Scientist: How does a nanobody grip a site that combines an aromatic loop, a nonpolar patch and scattered charges of both signs? The target is a DUF2158 domain-containing protein from Hyphomicrobiales.

Its sequence is MTYRTGDHVKHIPSGEEWVVAWCDGDDLAWCGWPDGMARTSDCRLVKRASDDEHMRAVFEVSKSDGPRGAKVRRMYPEVAARAAKEGE

The starting nanobody is QVQLQESGGGLVQAGGSLRLSCAASGRTRSIANIGWFRKAPGKEREFVAAISWALGFTYYADSVKGRFAFSRDNAKNTVYLQMNSLKPEDTAVYYCVARVETGGGEKALDYYNYWGQGTQVTVSS

Predicted structure:
């Protein structure tokens, strides 16, 4: 089960819907209120990001100076670089 | 350090509208979320609305869904809360909050919350 940046997921234990910041194995970081971490296996897909939505989401998260921006830049270097170039 | 400056509160009749603003300044590049909480006399502080800064998605308390709309102006590091169809029950001090990533590793995210001074919203019947 693999999610990508920009996917919408539902966290089964809490019932909350989140937007994926990154997913790496059973570790999932999400954007919401508040941000957090969860097990990937505790989530289900609500809406798959299109390729364009995914690229835009990677670009936007990668702008952060914090740890999740750094993680996204490491996971998606070609997409992040292309998205940054296109966003100029 | 992040500083928040709120504006837009006031007195309005039931059914009316107000727009709150919150301008963020300082080290804003690690802001994860900006949102609004409110505190009414005799009640606990409650969540109203928030935005995921990076992705622009908004989240609302059930009590305000459909009546309040969150928006932002990235160029000004400013968020807005458009409050429509106001009810006396919306009377409260509204606080802007910025949630900022302060460090930590990939496995444990550390956050610090910066609060604004609050702005009074009073809805008369």
């Amino acid at each position: 089960m693999t999610y990508r940046t920009g996917d919408h997921v539902k966290h089964i234990p809490s019932g909350e819907e989140w937007v994926v910041a990154w997913c790496d194995g059973d570790d999932l970081a999400w954007c919401g209120w508040p941000d957090g971490m969860a097990r990937t296996s505790d989530c289900r897909l609500v809406k798959r990001a299109s390729d364009d939505e995914h690229m835009r989401a990677v670009f936007e998260v990668s702008k952060s100076d914090g740890p999740r921006g750094a993680k996204v830049r490491r996971m998606y270097p070609e997409v992040a670089a292309r998205a940054a170039k296109e966003g100029e | 350090q992040v500083q928040l400056q709120e504006s837009g509160g006031g007195l309005v009749q039931a059914g009316g509208s107000l727009r709150l603003s919150c301008a963020a300044s300082g080290r804003t590049r690690s802001i994860a979320n900006i949102g609004w909480f409110r505190k009414a006399p005799g009640k606990e502080r409650e969540f109203v609305a928030a935005i995921s800064w990076a992705l622009g998605f908004t989240y609302y308390a059930d009590s305000v869904k459909g009546r309040f709309a969150f928006s932002r102006d990235n160029a000004k590091n400013t968020v807005y809360l458009q409050m429509n169809s106001l009810k006396p029950e919306d009377t409260a001090v509204y606080y802007c909050v910025a949630r900022v990533e302060t460090g930590g590793g990939e496995k444990a995210l550390d956050y610090y919350n910066y609060w604004g001074q609050g702005t009074q919203v009073t809805v008369s019947s």

Colleague: All structures and outcomes here are computed, and none rests on a binding measurement. Numbering runs sequentially along each chain, without an antibody scheme. Each step is compared with the baseline, the best design so far.

Scientist: Take binder arginine 99 to proline, in CDR3. The arginine lies against target Trp33 and Pro34.

Colleague: The swap ranks lower. Proline keeps Trp33 but loses Pro34, and binder Glu101 no longer rests against target Arg68. A short, rigid residue probably lacks the reach.

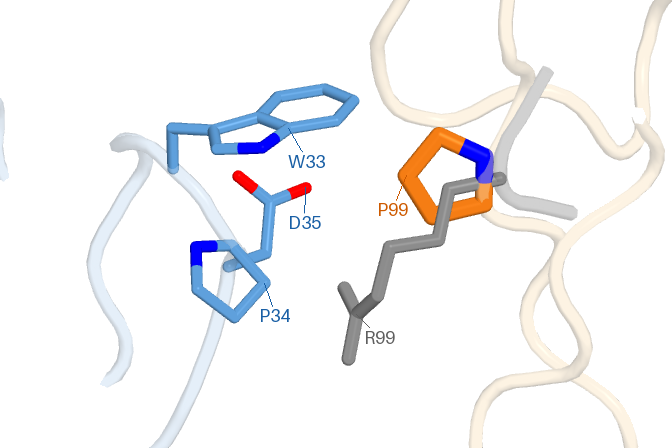
Arginine 99 to proline near target Trp33, Pro34 and Asp35, with the old side chain gray, the new one orange and target residues blue. Here and below, any dashes link polar atoms that lie close in one sampled model; the description keeps to bonds found in a majority of the models.

Scientist: What about serine 52 to asparagine, in CDR2? The serine only grazes target Cys31.

Colleague: It is predicted to be harmless, with no real gain, so serine stays. Asparagine meets Cys31 and hydrogen bonds to target Asp35, perhaps just paying for its extra bulk.

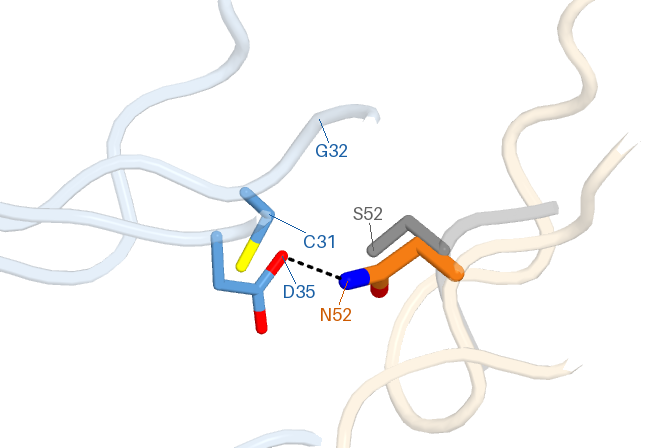
Serine 52 to asparagine, with target Cys31, Gly32 and Asp35.

Scientist: In CDR1, binder Asn33 touches target Trp33 and hydrogen bonds to Asp35 and the Gly32 backbone. What does asparagine 33 to leucine do?

Colleague: The calculation disfavors it, and yields no reliable placement to inspect. Leucine is similar in size, but its side chain cannot hydrogen bond, which may be the trouble.

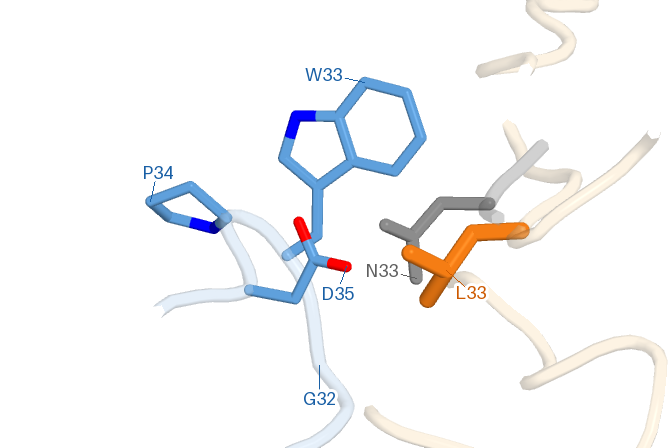
Asparagine 33 to leucine, with target Gly32, Trp33, Pro34 and Asp35.

Scientist: And serine 52 to threonine, again from that faint contact with target Cys31?

Colleague: That is inferior by the score. Threonine leans on Cys31 without asparagine's bond to Asp35, and binder Glu101 loses its close fit against target Arg68. Branching beside the backbone may be awkward here.

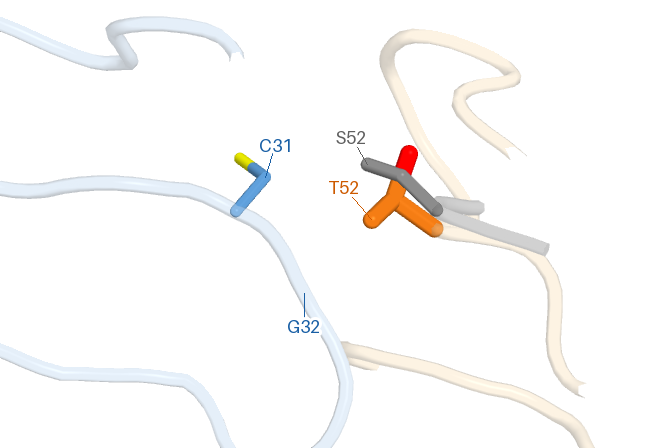
Serine 52 to threonine, with target Cys31 and Gly32.

Scientist: Consider glycine 35 to isoleucine, in CDR1. The glycine hardly reaches target Trp33.

Colleague: The modelled interface improves, and this becomes the baseline. Isoleucine settles against Trp33, probably filling space beside the ring, although binder Phe37 loses touch with it. Binder Glu101 and Tyr111 gain hydrogen bonds to the backbone of target Arg68 and Asp35, respectively.

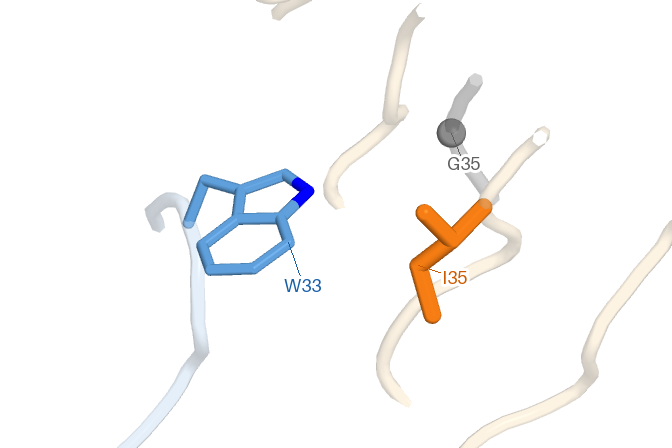
Glycine 35 to isoleucine, with target Trp33.

Scientist: Binder Arg99 now touches target Pro34 and hydrogen bonds to the Asp35 backbone. How does arginine 99 to lysine fare?

Colleague: It ranks lower. Lysine merely brushes the target loop, and binder Ala32 and Asn33 lose contacts with Asp35. Positive charge alone seems insufficient without arginine's broad, hydrogen-bonding tip.

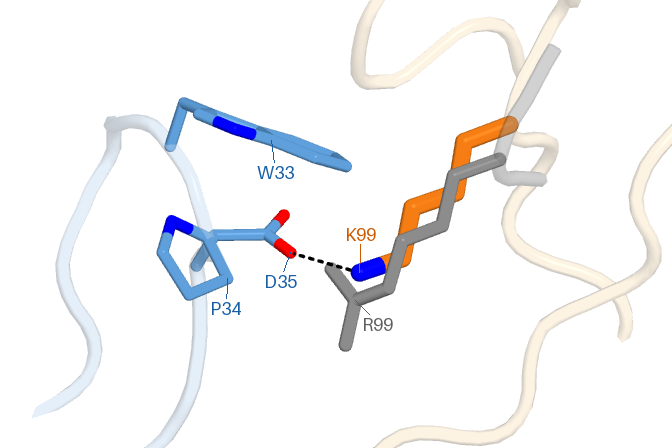
Arginine 99 to lysine, with target Trp33, Pro34 and Asp35.

Scientist: Then asparagine 33 to arginine? The asparagine bonds to the backbone of target Gly32 and Asp35, and to the Asp35 side chain.

Colleague: The swap is strongly disfavored, and the complex cannot be modelled with confidence. Arginine could pair with aspartate in principle, but together with leucine this suggests the position needs a group both compact and polar.

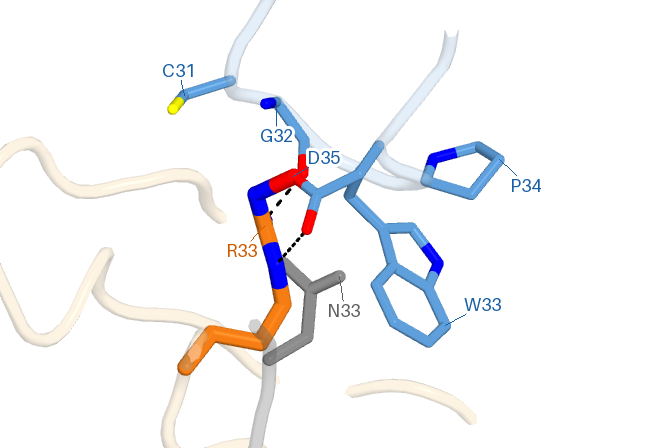
Asparagine 33 to arginine, with the target stretch from Cys31 to Asp35.

Scientist: Binder Tyr59, in CDR2, covers target Gly32 and Trp33. What comes of tyrosine 59 to asparagine?

Colleague: The modelled interface deteriorates. Asparagine touches Trp33 and bonds to its backbone, but leaves Gly32 to binder Phe57. Binder Asn33 and Ser52 each lose a hydrogen bond to the target backbone, so the ring may help position them.

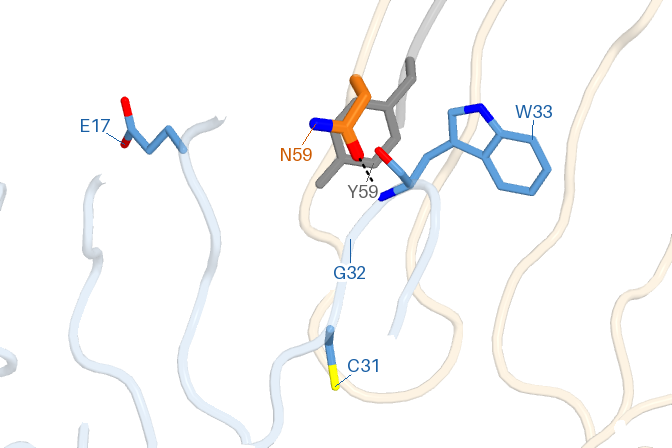
Tyrosine 59 to asparagine, with target Glu17, Cys31, Gly32 and Trp33.

Scientist: How about serine 30 to tyrosine, in CDR1? The serine hydrogen bonds to the backbone of target Gly66.

Colleague: The calculation favors it, and Tyr30 joins the baseline. The tyrosine lies across target Asp65 and Gly66, where glycine leaves backbone accessible to a flat ring. That cover apparently outweighs the lost serine bond and some lost contacts of binder Glu101 and Tyr111.

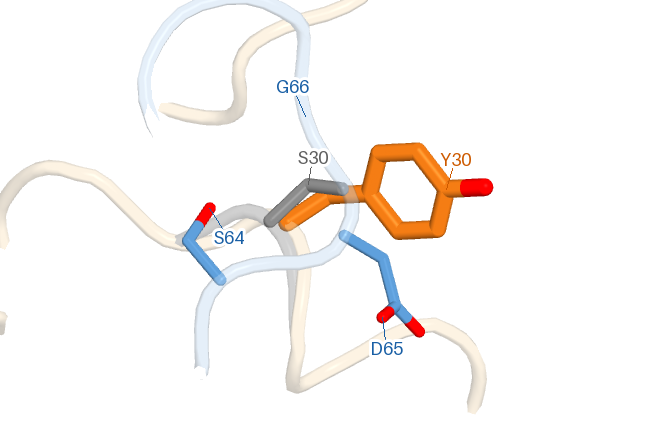
Serine 30 to tyrosine, with target Ser64, Asp65 and Gly66.

Scientist: Binder Leu109, in CDR3, rests on target Met37 and Pro67. What happens with leucine 109 to isoleucine?

Colleague: It is superior by the score and is carried forward. Isoleucine keeps Met37 and gives up Pro67, so the contacts do not explain the gain.

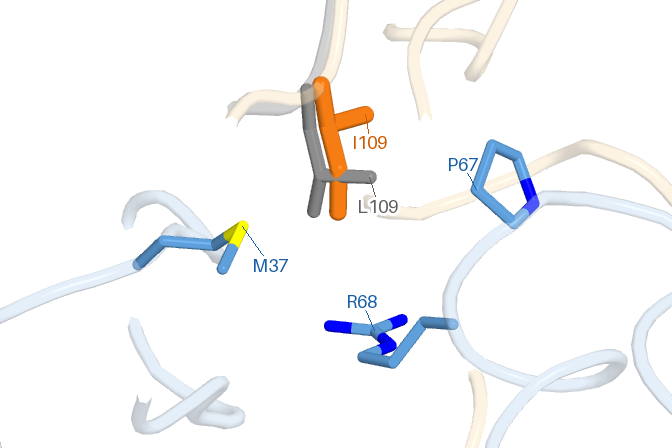
Leucine 109 to isoleucine, with target Met37, Pro67 and Arg68.

Scientist: And leucine 55 to isoleucine, in CDR2? This leucine nestles among target Val19, Cys31, Ala57 and Val61.

Colleague: That swap is predicted to be harmful. Isoleucine retains Val19 and Cys31 but misses Ala57 and Val61 on the helix. The two are equally nonpolar, so shape is the likely difference.

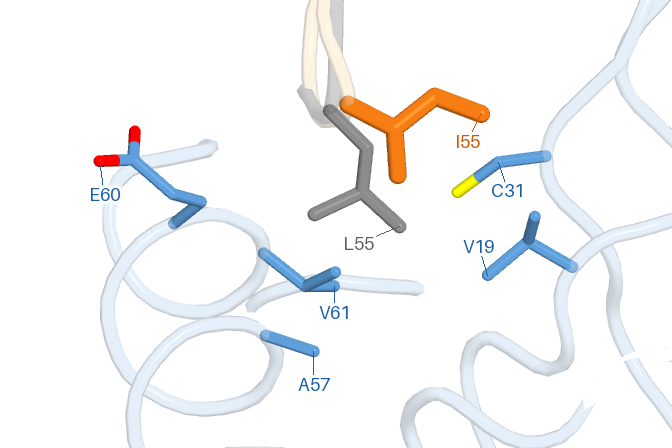
Leucine 55 to isoleucine, with target Val19, Cys31, Ala57, Glu60 and Val61.

Scientist: In this baseline, binder Ser52 touches target Cys31 and Gly32, bonding to the Gly32 backbone and to Asp35. What of serine 52 to glycine?

Colleague: Glycine ranks lower. Only a faint touch on Gly32 survives, and binder Arg99 leaves target Pro34. The position seems to want a small polar group without threonine's early branch.

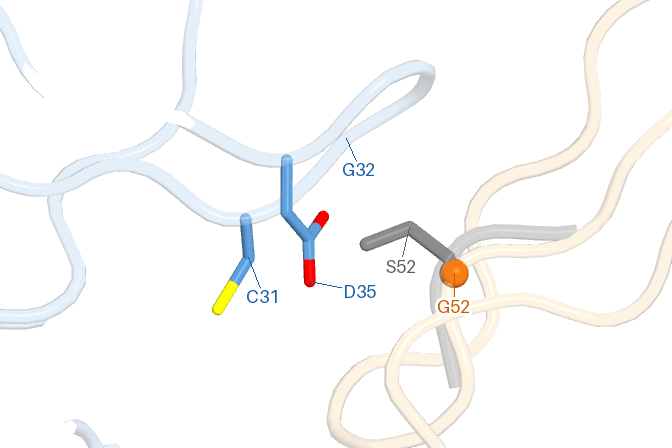
Serine 52 to glycine, with target Cys31, Gly32 and Asp35.

Scientist: Take tyrosine 59 to leucine, replacing the ring over target Gly32 and Trp33.

Colleague: The modelled interface deteriorates sharply. Leucine holds only Trp33, and binder Ser52 and Glu101 lose bonds to the target backbone, despite new contacts from binder Phe57 and Ile109. Both replacements abandon Gly32, suggesting that tyrosine's broad face matters.

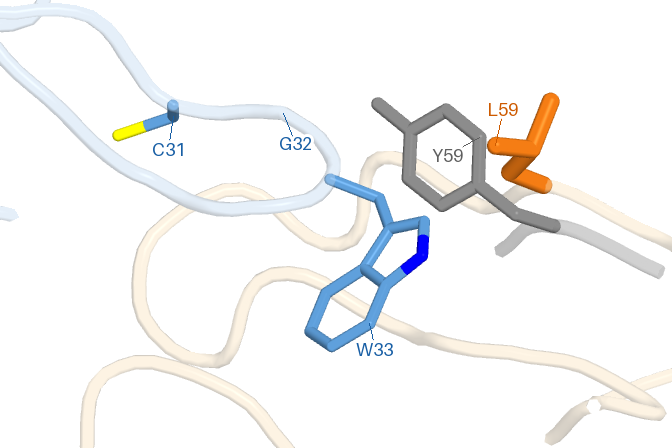
Tyrosine 59 to leucine, with target Cys31, Gly32 and Trp33.

Scientist: What about arginine 99 to valine, where the arginine meets target Pro34 and the Asp35 backbone?

Colleague: It is disfavored by the calculation. Valine makes no lasting contact with the target, presumably being too short, and binder Ile109 reaching target Pro67 does not compensate.

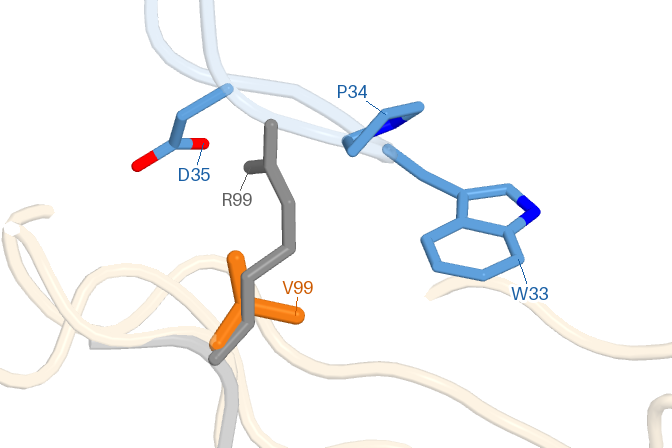
Arginine 99 to valine, with target Trp33, Pro34 and Asp35.

Scientist: And arginine 99 to tyrosine, starting from those same contacts?

Colleague: Tyrosine ranks far lower. It reaches target Pro34 but makes no bond to Asp35, while binder Asn33 and Ser52 lose contacts along the same loop. A stiff ring may disturb neighbors that the flexible arginine accommodates.

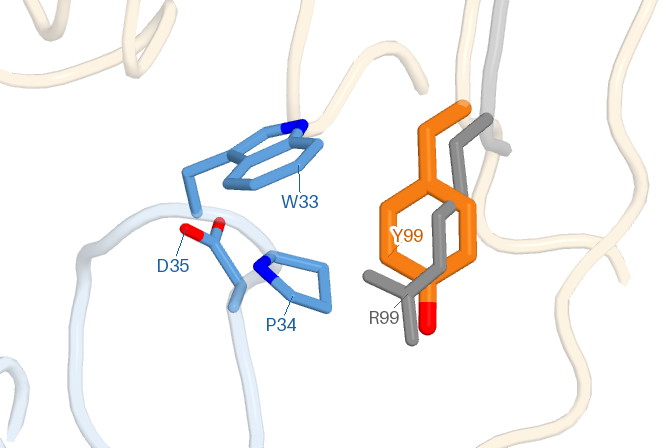
Arginine 99 to tyrosine, with target Trp33, Pro34 and Asp35.

Scientist: Binder Arg29, in CDR1, forms a salt bridge with target Asp65 and hydrogen bonds involving backbone atoms with Lys63, Ser64 and Asp65. How does arginine 29 to lysine compare?

Colleague: It ranks about level, and arginine stays. Lysine loses the salt bridge and the Lys63 bond but keeps the other Ser64 and Asp65 contacts, which may therefore be the more important ones.

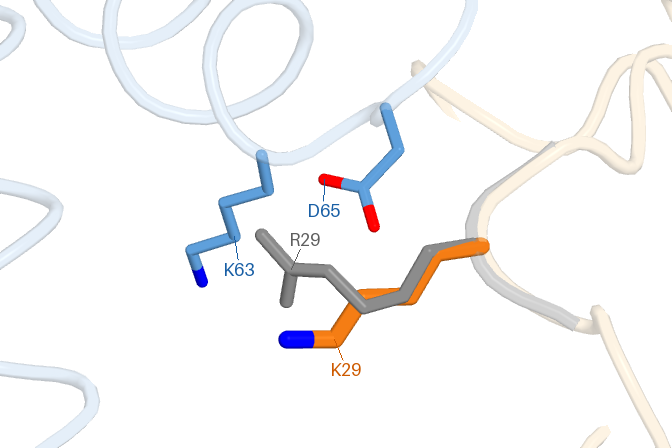
Arginine 29 to lysine, with target Lys63 and Asp65.

Scientist: Consider glycine 103 to serine, in CDR3. The glycine just skims target Pro67.

Colleague: The swap is predicted to be harmless but brings no advantage, so the baseline stands. Serine is just as distant, though binder Ile109 picks up Pro67. The position probably lies too far out to matter much.

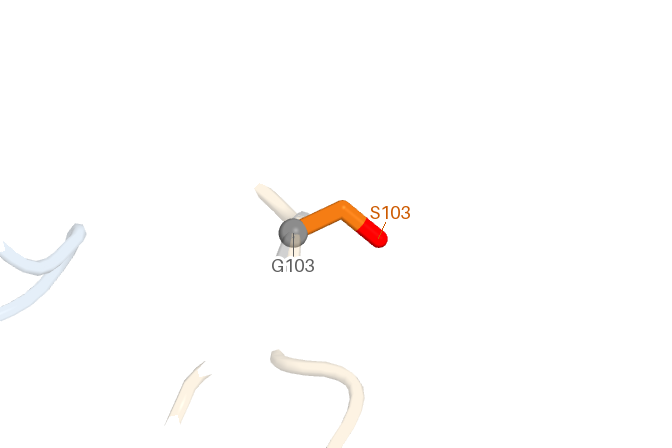
Glycine 103 to serine, with no target residue near enough to draw.

Scientist: Binder Glu101 lies along target Gly66 and Pro67, and holds Arg68 through a salt bridge and a backbone hydrogen bond. What does glutamate 101 to histidine give?

Colleague: It is markedly inferior by the score. Histidine retains only Pro67, and binder Ile109 leaves target Met37 amid other shifts. A mostly neutral ring likely cannot replace a carboxylate that complements both the charge and the backbone of Arg68.

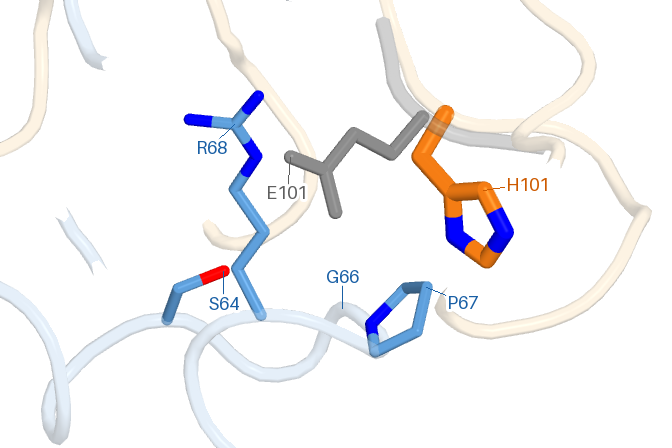
Glutamate 101 to histidine, with target Ser64, Gly66, Pro67 and Arg68.

Scientist: And leucine 55 to tryptophan, in the patch of target Val19, Cys31, Ala57 and Val61?

Colleague: That is predicted to be very harmful. Tryptophan touches the same residues, but binder Asn33 loses a bond to target Asp35, Ser52 leaves Cys31 and Arg99 leaves Pro34. Its bulk may pry the binder away from that loop.

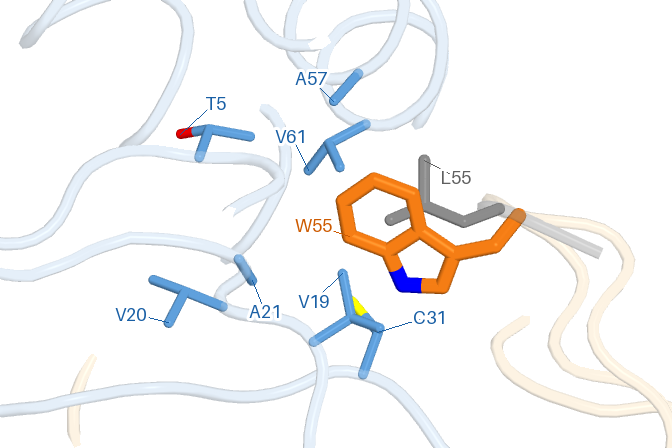
Leucine 55 to tryptophan, with target residues including Val19, Cys31, Ala57 and Val61.

Scientist: Which design comes out best overall?

Colleague: The one combining glycine 35 to isoleucine, serine 30 to tyrosine and leucine 109 to isoleucine. It ranks far higher than the start and has a confidently predicted interface, though whether it really binds is unknown.

Its sequence is QVQLQESGGGLVQAGGSLRLSCAASGRTRYIANIIWFRKAPGKEREFVAAISWALGFTYYADSVKGRFAFSRDNAKNTVYLQMNSLKPEDTAVYYCVARVETGGGEKAIDYYNYWGQGTQVTVSS

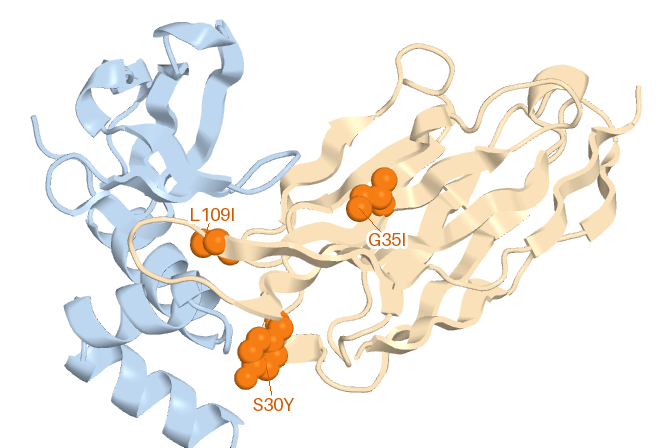
The final complex, with the target pale blue, the binder pale orange and the changed side chains as orange spheres.

Scientist: So what does this target want from a binder?

Colleague: The predictions favor a close fit around the target loop from Gly32 to Asp35. Binder Ile35 and Tyr59 supply nonpolar and aromatic surface at Trp33, compact polar Asn33 and Ser52 supply hydrogen bonds, and Arg99 reaches Pro34 and the Asp35 backbone. Around that center, they favor binder Leu55 in the target's nonpolar patch, Tyr30 over Asp65 and Gly66, acidic Glu101 against Arg68, and Ile109 at Met37.

Binder positions 29 and 103 tolerate the conservative swaps tried. The calculation argues against leucine or arginine at 33, glycine or threonine at 52, early branching or extra bulk at 55, and giving up the ring at 59, the arginine at 99 or the acid at 101.